Biochemist: The target is spinach oxygen-evolving enhancer protein 3: EARPIVVGPPPPLSGGLPGTENSDQARDGTLPYTKDRFYLQPLPPTEAAQRAKVSASEILNVKQFIDRKAWPSLQNDLRLRASYLRYDLKTVISAKPKDEKKSLQELTSKLFSSIDNLDHAAKIKSPTEAEKYYGQTVSNINEVLAKLG

The starting design is a 94-residue minibinder: ESMLEMQRRILQQLMQKFQQHRQQRGGPTDDQEDDDRKLQQLIQMAQRAIEQSQGTGEDEEMIMYLLEQIIHQMAWMEIDIDEIVDQIYEYLNQ

What does the site look like?

Structural biologist: It is mostly helical. Target F38, Y39, L40, P42, Y84 and Y87 offer aromatic and aliphatic surface, while R79, R86, K90 and K123 supply positive charge. All structures and binding outcomes here are computer predictions, not measurements.

Biochemist: What happens when the binder receives E61M, H72L and E78G?

Structural biologist: This mutant is predicted to be highly advantageous and becomes the parent sequence, the base for further mutations. In helix 3, L72 keeps histidine's packing against target Y84 and hydrogen-bonds to S83 through its backbone, while M61 meets target Y33. Loop residue 78 loses its salt bridge to target R86. Better hydrophobic packing may outweigh that loss, but the binder also moves, and no single mutation can take the credit.

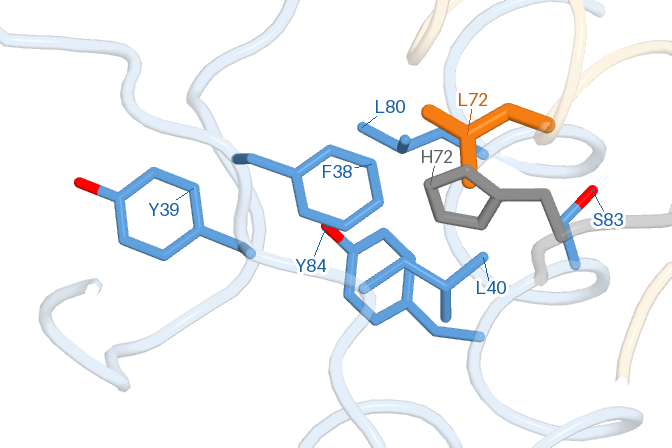
H72L near target F38, S83 and Y84, with the old side chain gray, the new one orange and target residues blue. Dashes in these pictures mark polar contacts in a single prediction; the discussion ignores those that don't recur across predictions.

Biochemist: What about M62F with E68Y?

Structural biologist: They are predicted to be neutral, so the parent sequence stays. In helix 3, F62 trades target P18 for L13, G29 and L31. Y68 lies against target F38, Y39 and L40 and hydrogen-bonds to Y84. The rings find new partners without a net advantage.

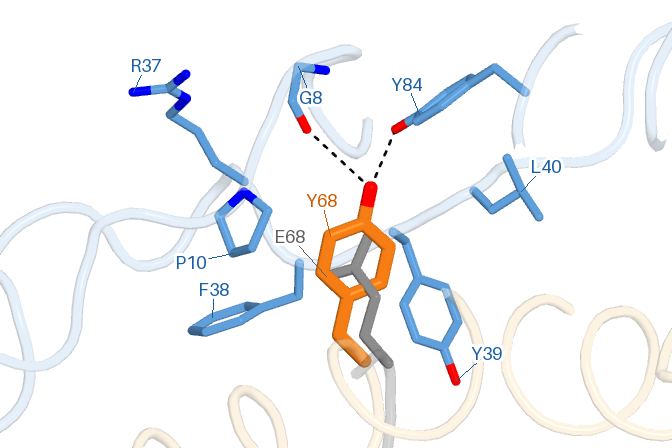
E68Y beside target F38, Y39, L40 and Y84.

Biochemist: And Y65H with L92R?

Structural biologist: That pair is predicted to be severely damaging. H65 keeps target L17 but loses P18. In helix 4, R92 hydrogen-bonds to target K35, F38 and Q41, where leucine made little contact. The binder shifts and its D31 loses a hydrogen bond to target H120, so local gains may come at a distant cost.

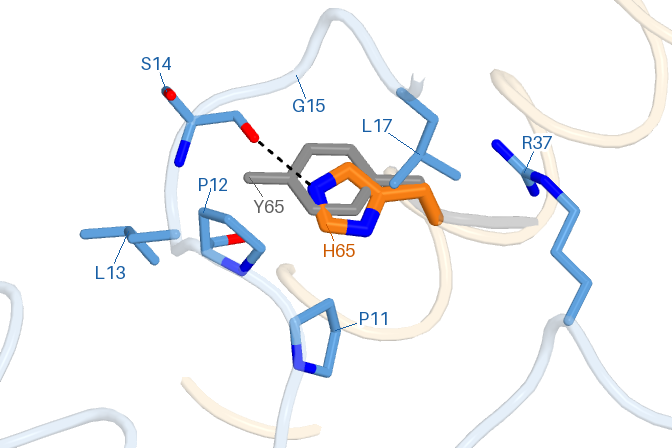
Y65H near target P12, S14 and L17, with the old binder laid onto the new pose.

Biochemist: How do E58F, E68V and D86F fare?

Structural biologist: They are predicted to be deleterious. F58 reaches target G15 and G16, and F86 rests on target P42. V68 still touches target F38 but cannot make glutamate's hydrogen bonds to the backbone of Y39 and L40, which may contribute to the decline.

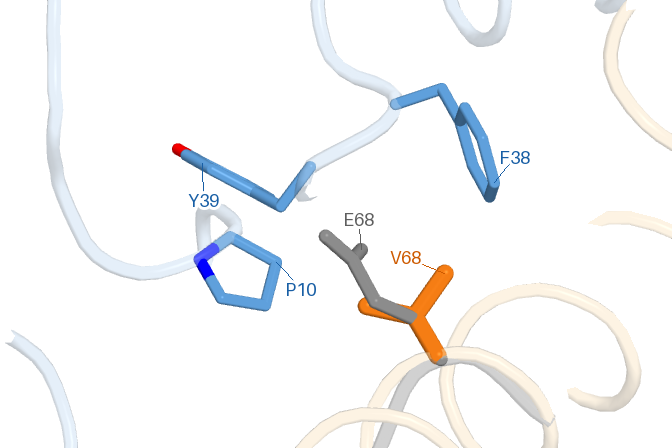
E68V near target P10, F38 and Y39, with the old binder laid onto the new pose.

Biochemist: What do D86L and L92M do in helix 4?

Structural biologist: These mutations are predicted to be tolerated, but are not kept. Both positions only graze the target beforehand. Afterwards L86 has no stable partner and M92 merely brushes target R3 and R37, consistent with a peripheral role.

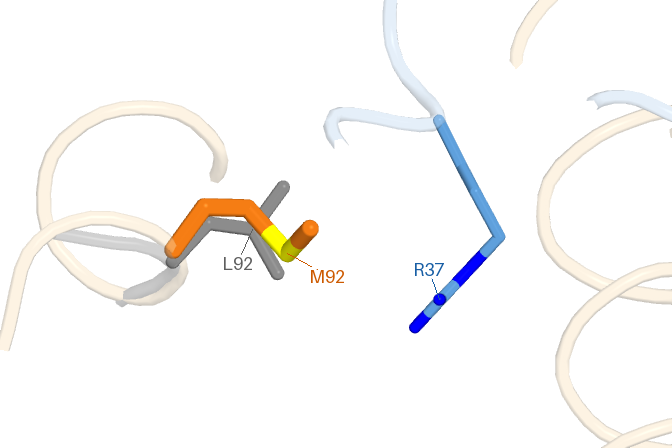
L92M near target R37, with the old binder laid onto the new pose.

Biochemist: And Q69L with Y89E?

Structural biologist: The prediction is that they are damaging. Binder position 69 loses its contact with target L17. E89 still lies against target Q41 and P42, but a charged carboxylate probably suits proline less well than tyrosine's flat ring does.

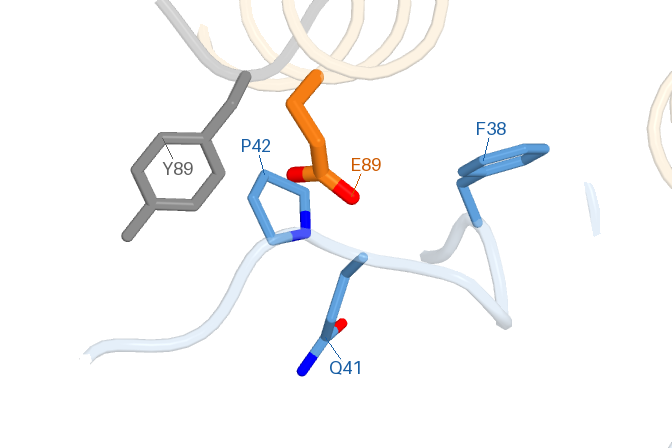
Y89E beside target F38, Q41 and P42.

Biochemist: What about L72F and W76D, both in helix 3?

Structural biologist: They are predicted to be strongly deleterious. No reliable arrangement of the complex emerges, so the new contacts are unknown. In the parent sequence, W76 spans target R79, A82, I115 and D119. Aspartate would remove that broad surface and put negative charge near D119, while F72 might crowd target Y84. Either could be responsible.

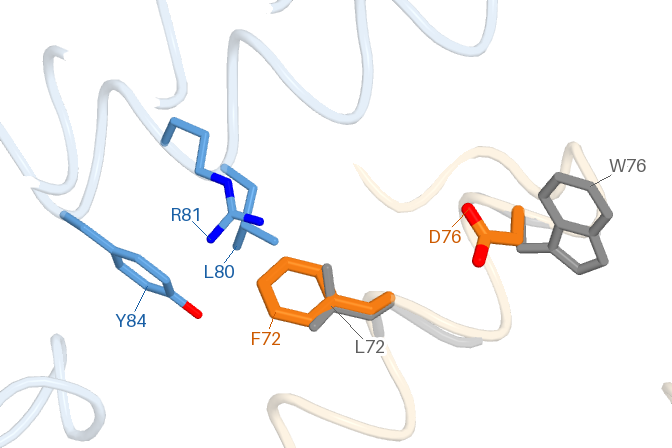
W76D and L72F with target L80, R81 and Y84, the old binder laid onto the new pose.

Biochemist: How about G57E with E68H?

Structural biologist: This mutant is predicted to be slightly beneficial and becomes the parent sequence. In helix 3, E57 reaches target K35, where glycine had no steady contact. H68 gives up glutamate's hydrogen bonds and sits against target Y33 and F38. An acid near lysine, or a ring among aromatics, could explain the small gain.

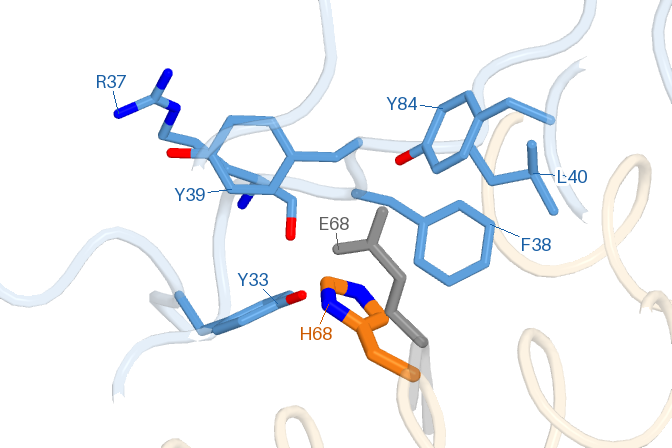
E68H beside target Y33, F38, Y39 and L40.

Biochemist: And M61E with D86Q?

Structural biologist: The pair is predicted to be neutral. Replacing a loosely touching methionine, E61 forms a salt bridge with target R37, but binder E60 loses one with target K35, perhaps cancelling the benefit. Position 86 still only skims target P42.

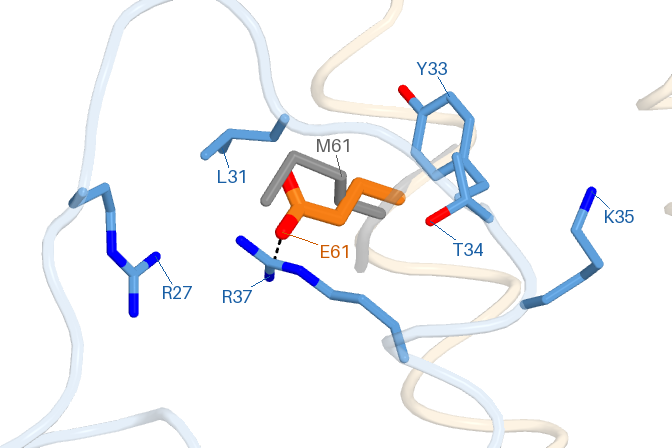
M61E near target L31, Y33, K35 and R37.

Biochemist: What if D86Q comes with G78E instead?

Structural biologist: That is predicted to be tolerated, leaving the parent sequence unchanged. E78 restores the salt bridge to target R86, which glycine hardly reaches, while binder M45 loses target L17 and P18. An attractive charge pair need not improve the whole interface.

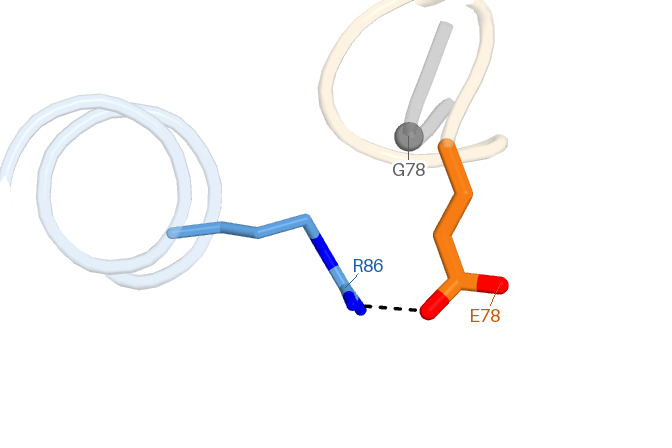
G78E beside target R86.

Biochemist: And M64L with G78N?

Structural biologist: Together they are predicted to be advantageous, and both enter the parent sequence. N78 packs against target R86 and hydrogen-bonds to it, as an amide readily can with arginine. In helix 3, L64 loses methionine's contact with target K35, while H68 gains a hydrogen bond to the target's L40 backbone. Asparagine is a plausible contributor, though its effect is not isolated.

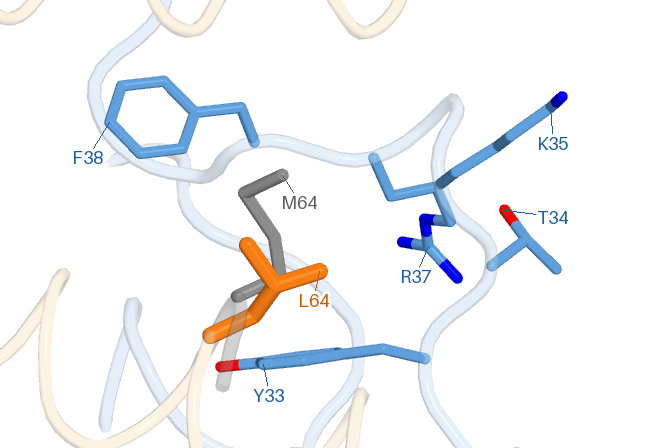
M64L near target Y33, K35 and F38.

Biochemist: What do L72Q and D86V give?

Structural biologist: A mutant predicted to be severely deleterious. Q72 keeps the backbone hydrogen bond to target S83 but leaves Y84 for Y39, and V86 settles against target P42. Since position 86 accepts other substitutions, losing leucine's nonpolar packing is the likelier cause.

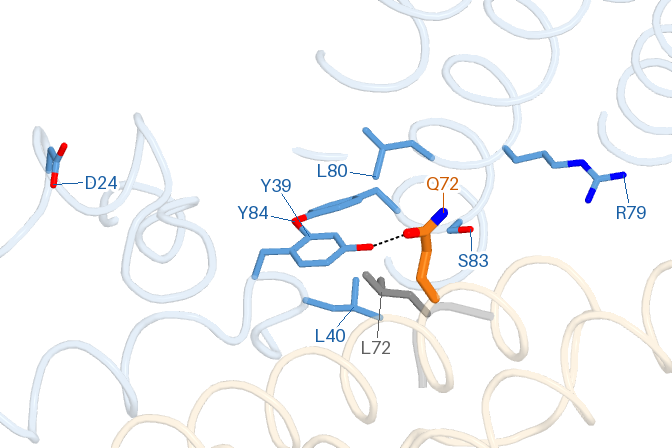
L72Q among target Y39, S83 and Y84.

Biochemist: How about H68V with L92W?

Structural biologist: These are predicted to be damaging. V68 touches target F38 and Y39 but loses the hydrogen bond to L40. W92 leaves leucine's partners, target K35 and F38, for R3 and I5. Both V68 mutants fare worse, although each carries other mutations.

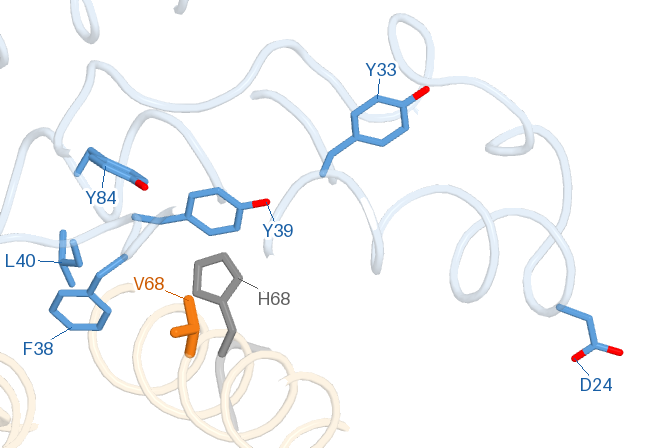
H68V beside target F38, Y39 and L40.

Biochemist: And D34Y with D82Q?

Structural biologist: They are predicted to be neutral. In helix 2, Y34 replaces a salt bridge to target K123 with packing on the same lysine. In helix 4, Q82 gives up a salt bridge to target K90 and leans on Y87. New packing may compensate for the lost charge pairs.

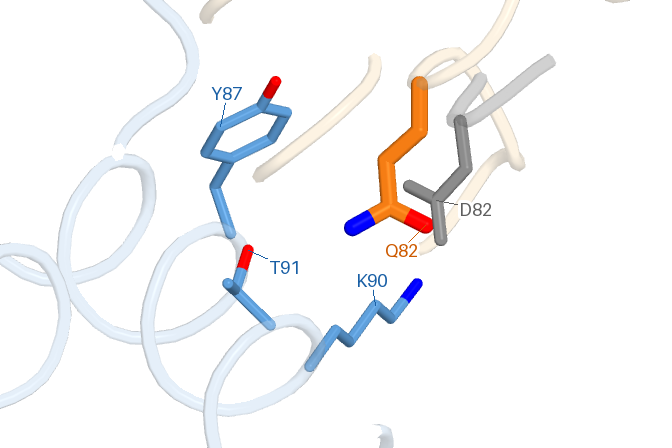
D82Q near target Y87, K90 and T91.

Biochemist: What about Q41L with W76Y?

Structural biologist: The combination is predicted to be highly damaging. L41, in helix 2, gains a contact with target I5. Y76 keeps target R79 and A82 and hydrogen-bonds to D116, but loses I115 and D119. Alongside the W76D mutant, this suggests that the site needs the breadth of tryptophan's double ring.

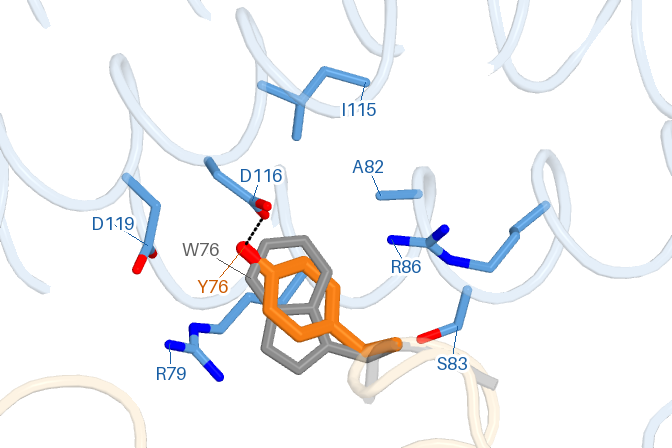
W76Y among target R79, A82, I115, D116 and D119.

Biochemist: How do L64M and A75I fare?

Structural biologist: They are predicted to be beneficial, giving a new parent sequence. In helix 3, A75 packed only against target S83, whereas I75 also covers R86 and Y87. The restored M64 meets target F38, where leucine had no steady partner. Isoleucine plausibly fills space that alanine leaves empty, though methionine may share the credit.

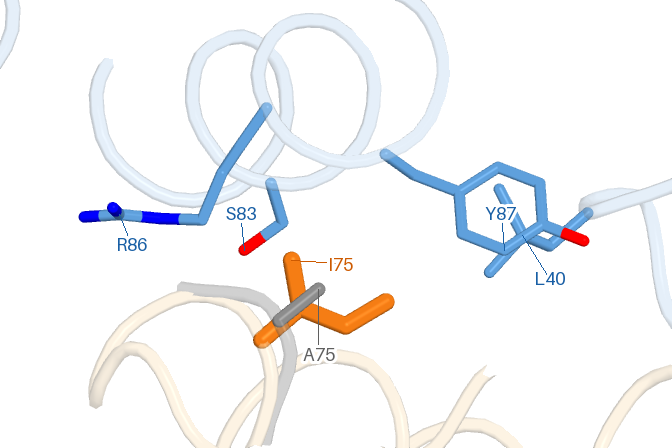
A75I beside target S83, R86 and Y87.

Biochemist: And M64Q with Y65H?

Structural biologist: These are predicted to be tolerated, without improving on the parent sequence. Q64 keeps target F38 and adds I5, while H65 gains target T34, R37 and F38. Binder I71 and I88 lose F38, perhaps offsetting that. This hints that the earlier Y65H mutant suffered from L92R, although the backgrounds differ.

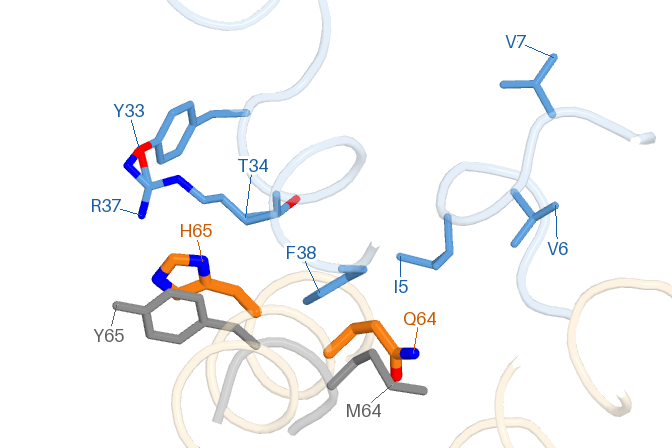
Y65H and M64Q near target I5, T34, R37 and F38.

Biochemist: What about T29D, M61E and H68E?

Structural biologist: The trio is predicted to be neutral. Binder loop position 29 has no stable contact either way. E61 engages target T34 and K35, and E68 keeps target F38 and Y39 while hydrogen-bonding to the backbone of Y39 and L40. Glutamate and histidine seem comparably suitable at 68.

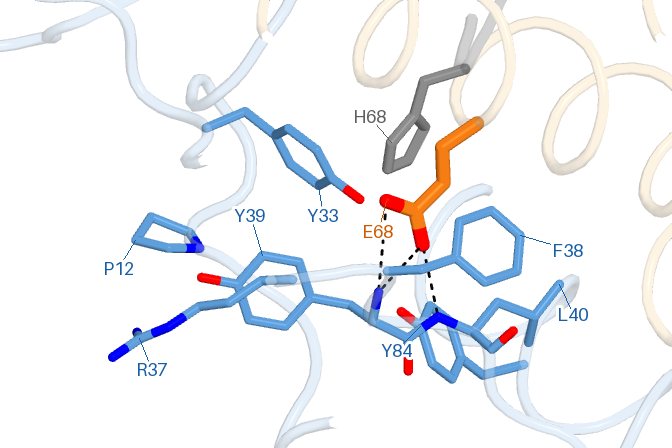
H68E beside target F38, Y39 and L40.

Biochemist: And I75T, Y89L and L92F?

Structural biologist: This mutant is predicted to be deleterious. T75 loses isoleucine's packing against target R86 and Y87, and binder N78 loses its hydrogen bond to that arginine. L89 keeps target P42 but exchanges Q41 for K35, while F92 reaches target Y33 and T34. The smaller, more polar residue at 75 may matter, but the three effects cannot be separated.

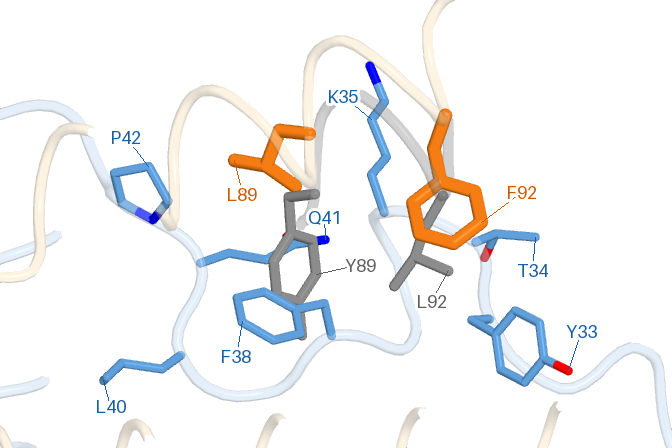
Y89L and L92F near target Y33, T34, K35, Q41 and P42.

Biochemist: Which design ranks highest overall?

Structural biologist: The one carrying G57E, E61M, E68H, H72L, A75I and E78N, which is predicted to bind far better than the start and has a confidently modelled interface.

Its sequence is: ESMLEMQRRILQQLMQKFQQHRQQRGGPTDDQEDDDRKLQQLIQMAQRAIEQSQGTEEDEMMIMYLLHQIILQMIWMNIDIDEIVDQIYEYLNQ

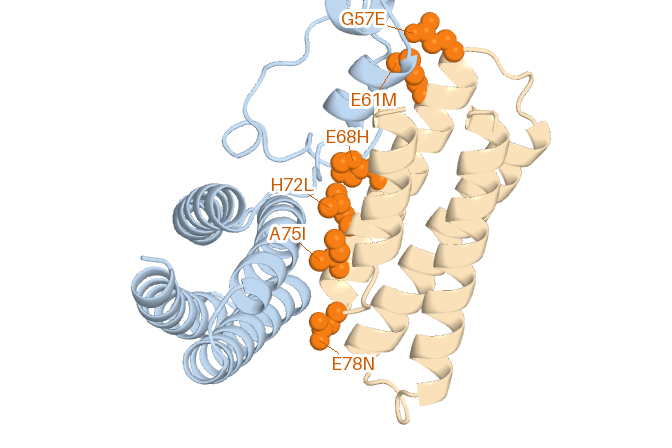
The whole final complex, with the target pale blue, the binder pale orange and side chains that differ from the start as orange spheres.

Biochemist: So what does this target want from a binder?

Structural biologist: The predictions favor a hydrophobic core on helix 3: leucine at 72 against target Y84, isoleucine at 75 across target S83, R86 and Y87, and tryptophan at 76 spanning target R79, A82, I115 and D119. Nearby, binder M64, I71 and I88 gather around target F38, while binder V85 and Y89 cover target P42.

Around that core they favor polar partners. Asparagine at 78 suits target R86, and position 68 accepts histidine, glutamate or tyrosine, all capable of hydrogen bonding. Binder D31, D34, D35, D80 and D82 pair with target K123, R79 and K90, although the acids at 34 and 82 appear replaceable. Binder positions 61, 64 and 86 also allow some variety.

Because the mutations come in groups, the warnings are inferences. The predictions argue against replacing binder W76 or Y89, and against glutamine or phenylalanine at 72, threonine at 75, valine at 68, and arginine or large aromatics at 92. They favor keeping the core packed over collecting extra contacts at the edges.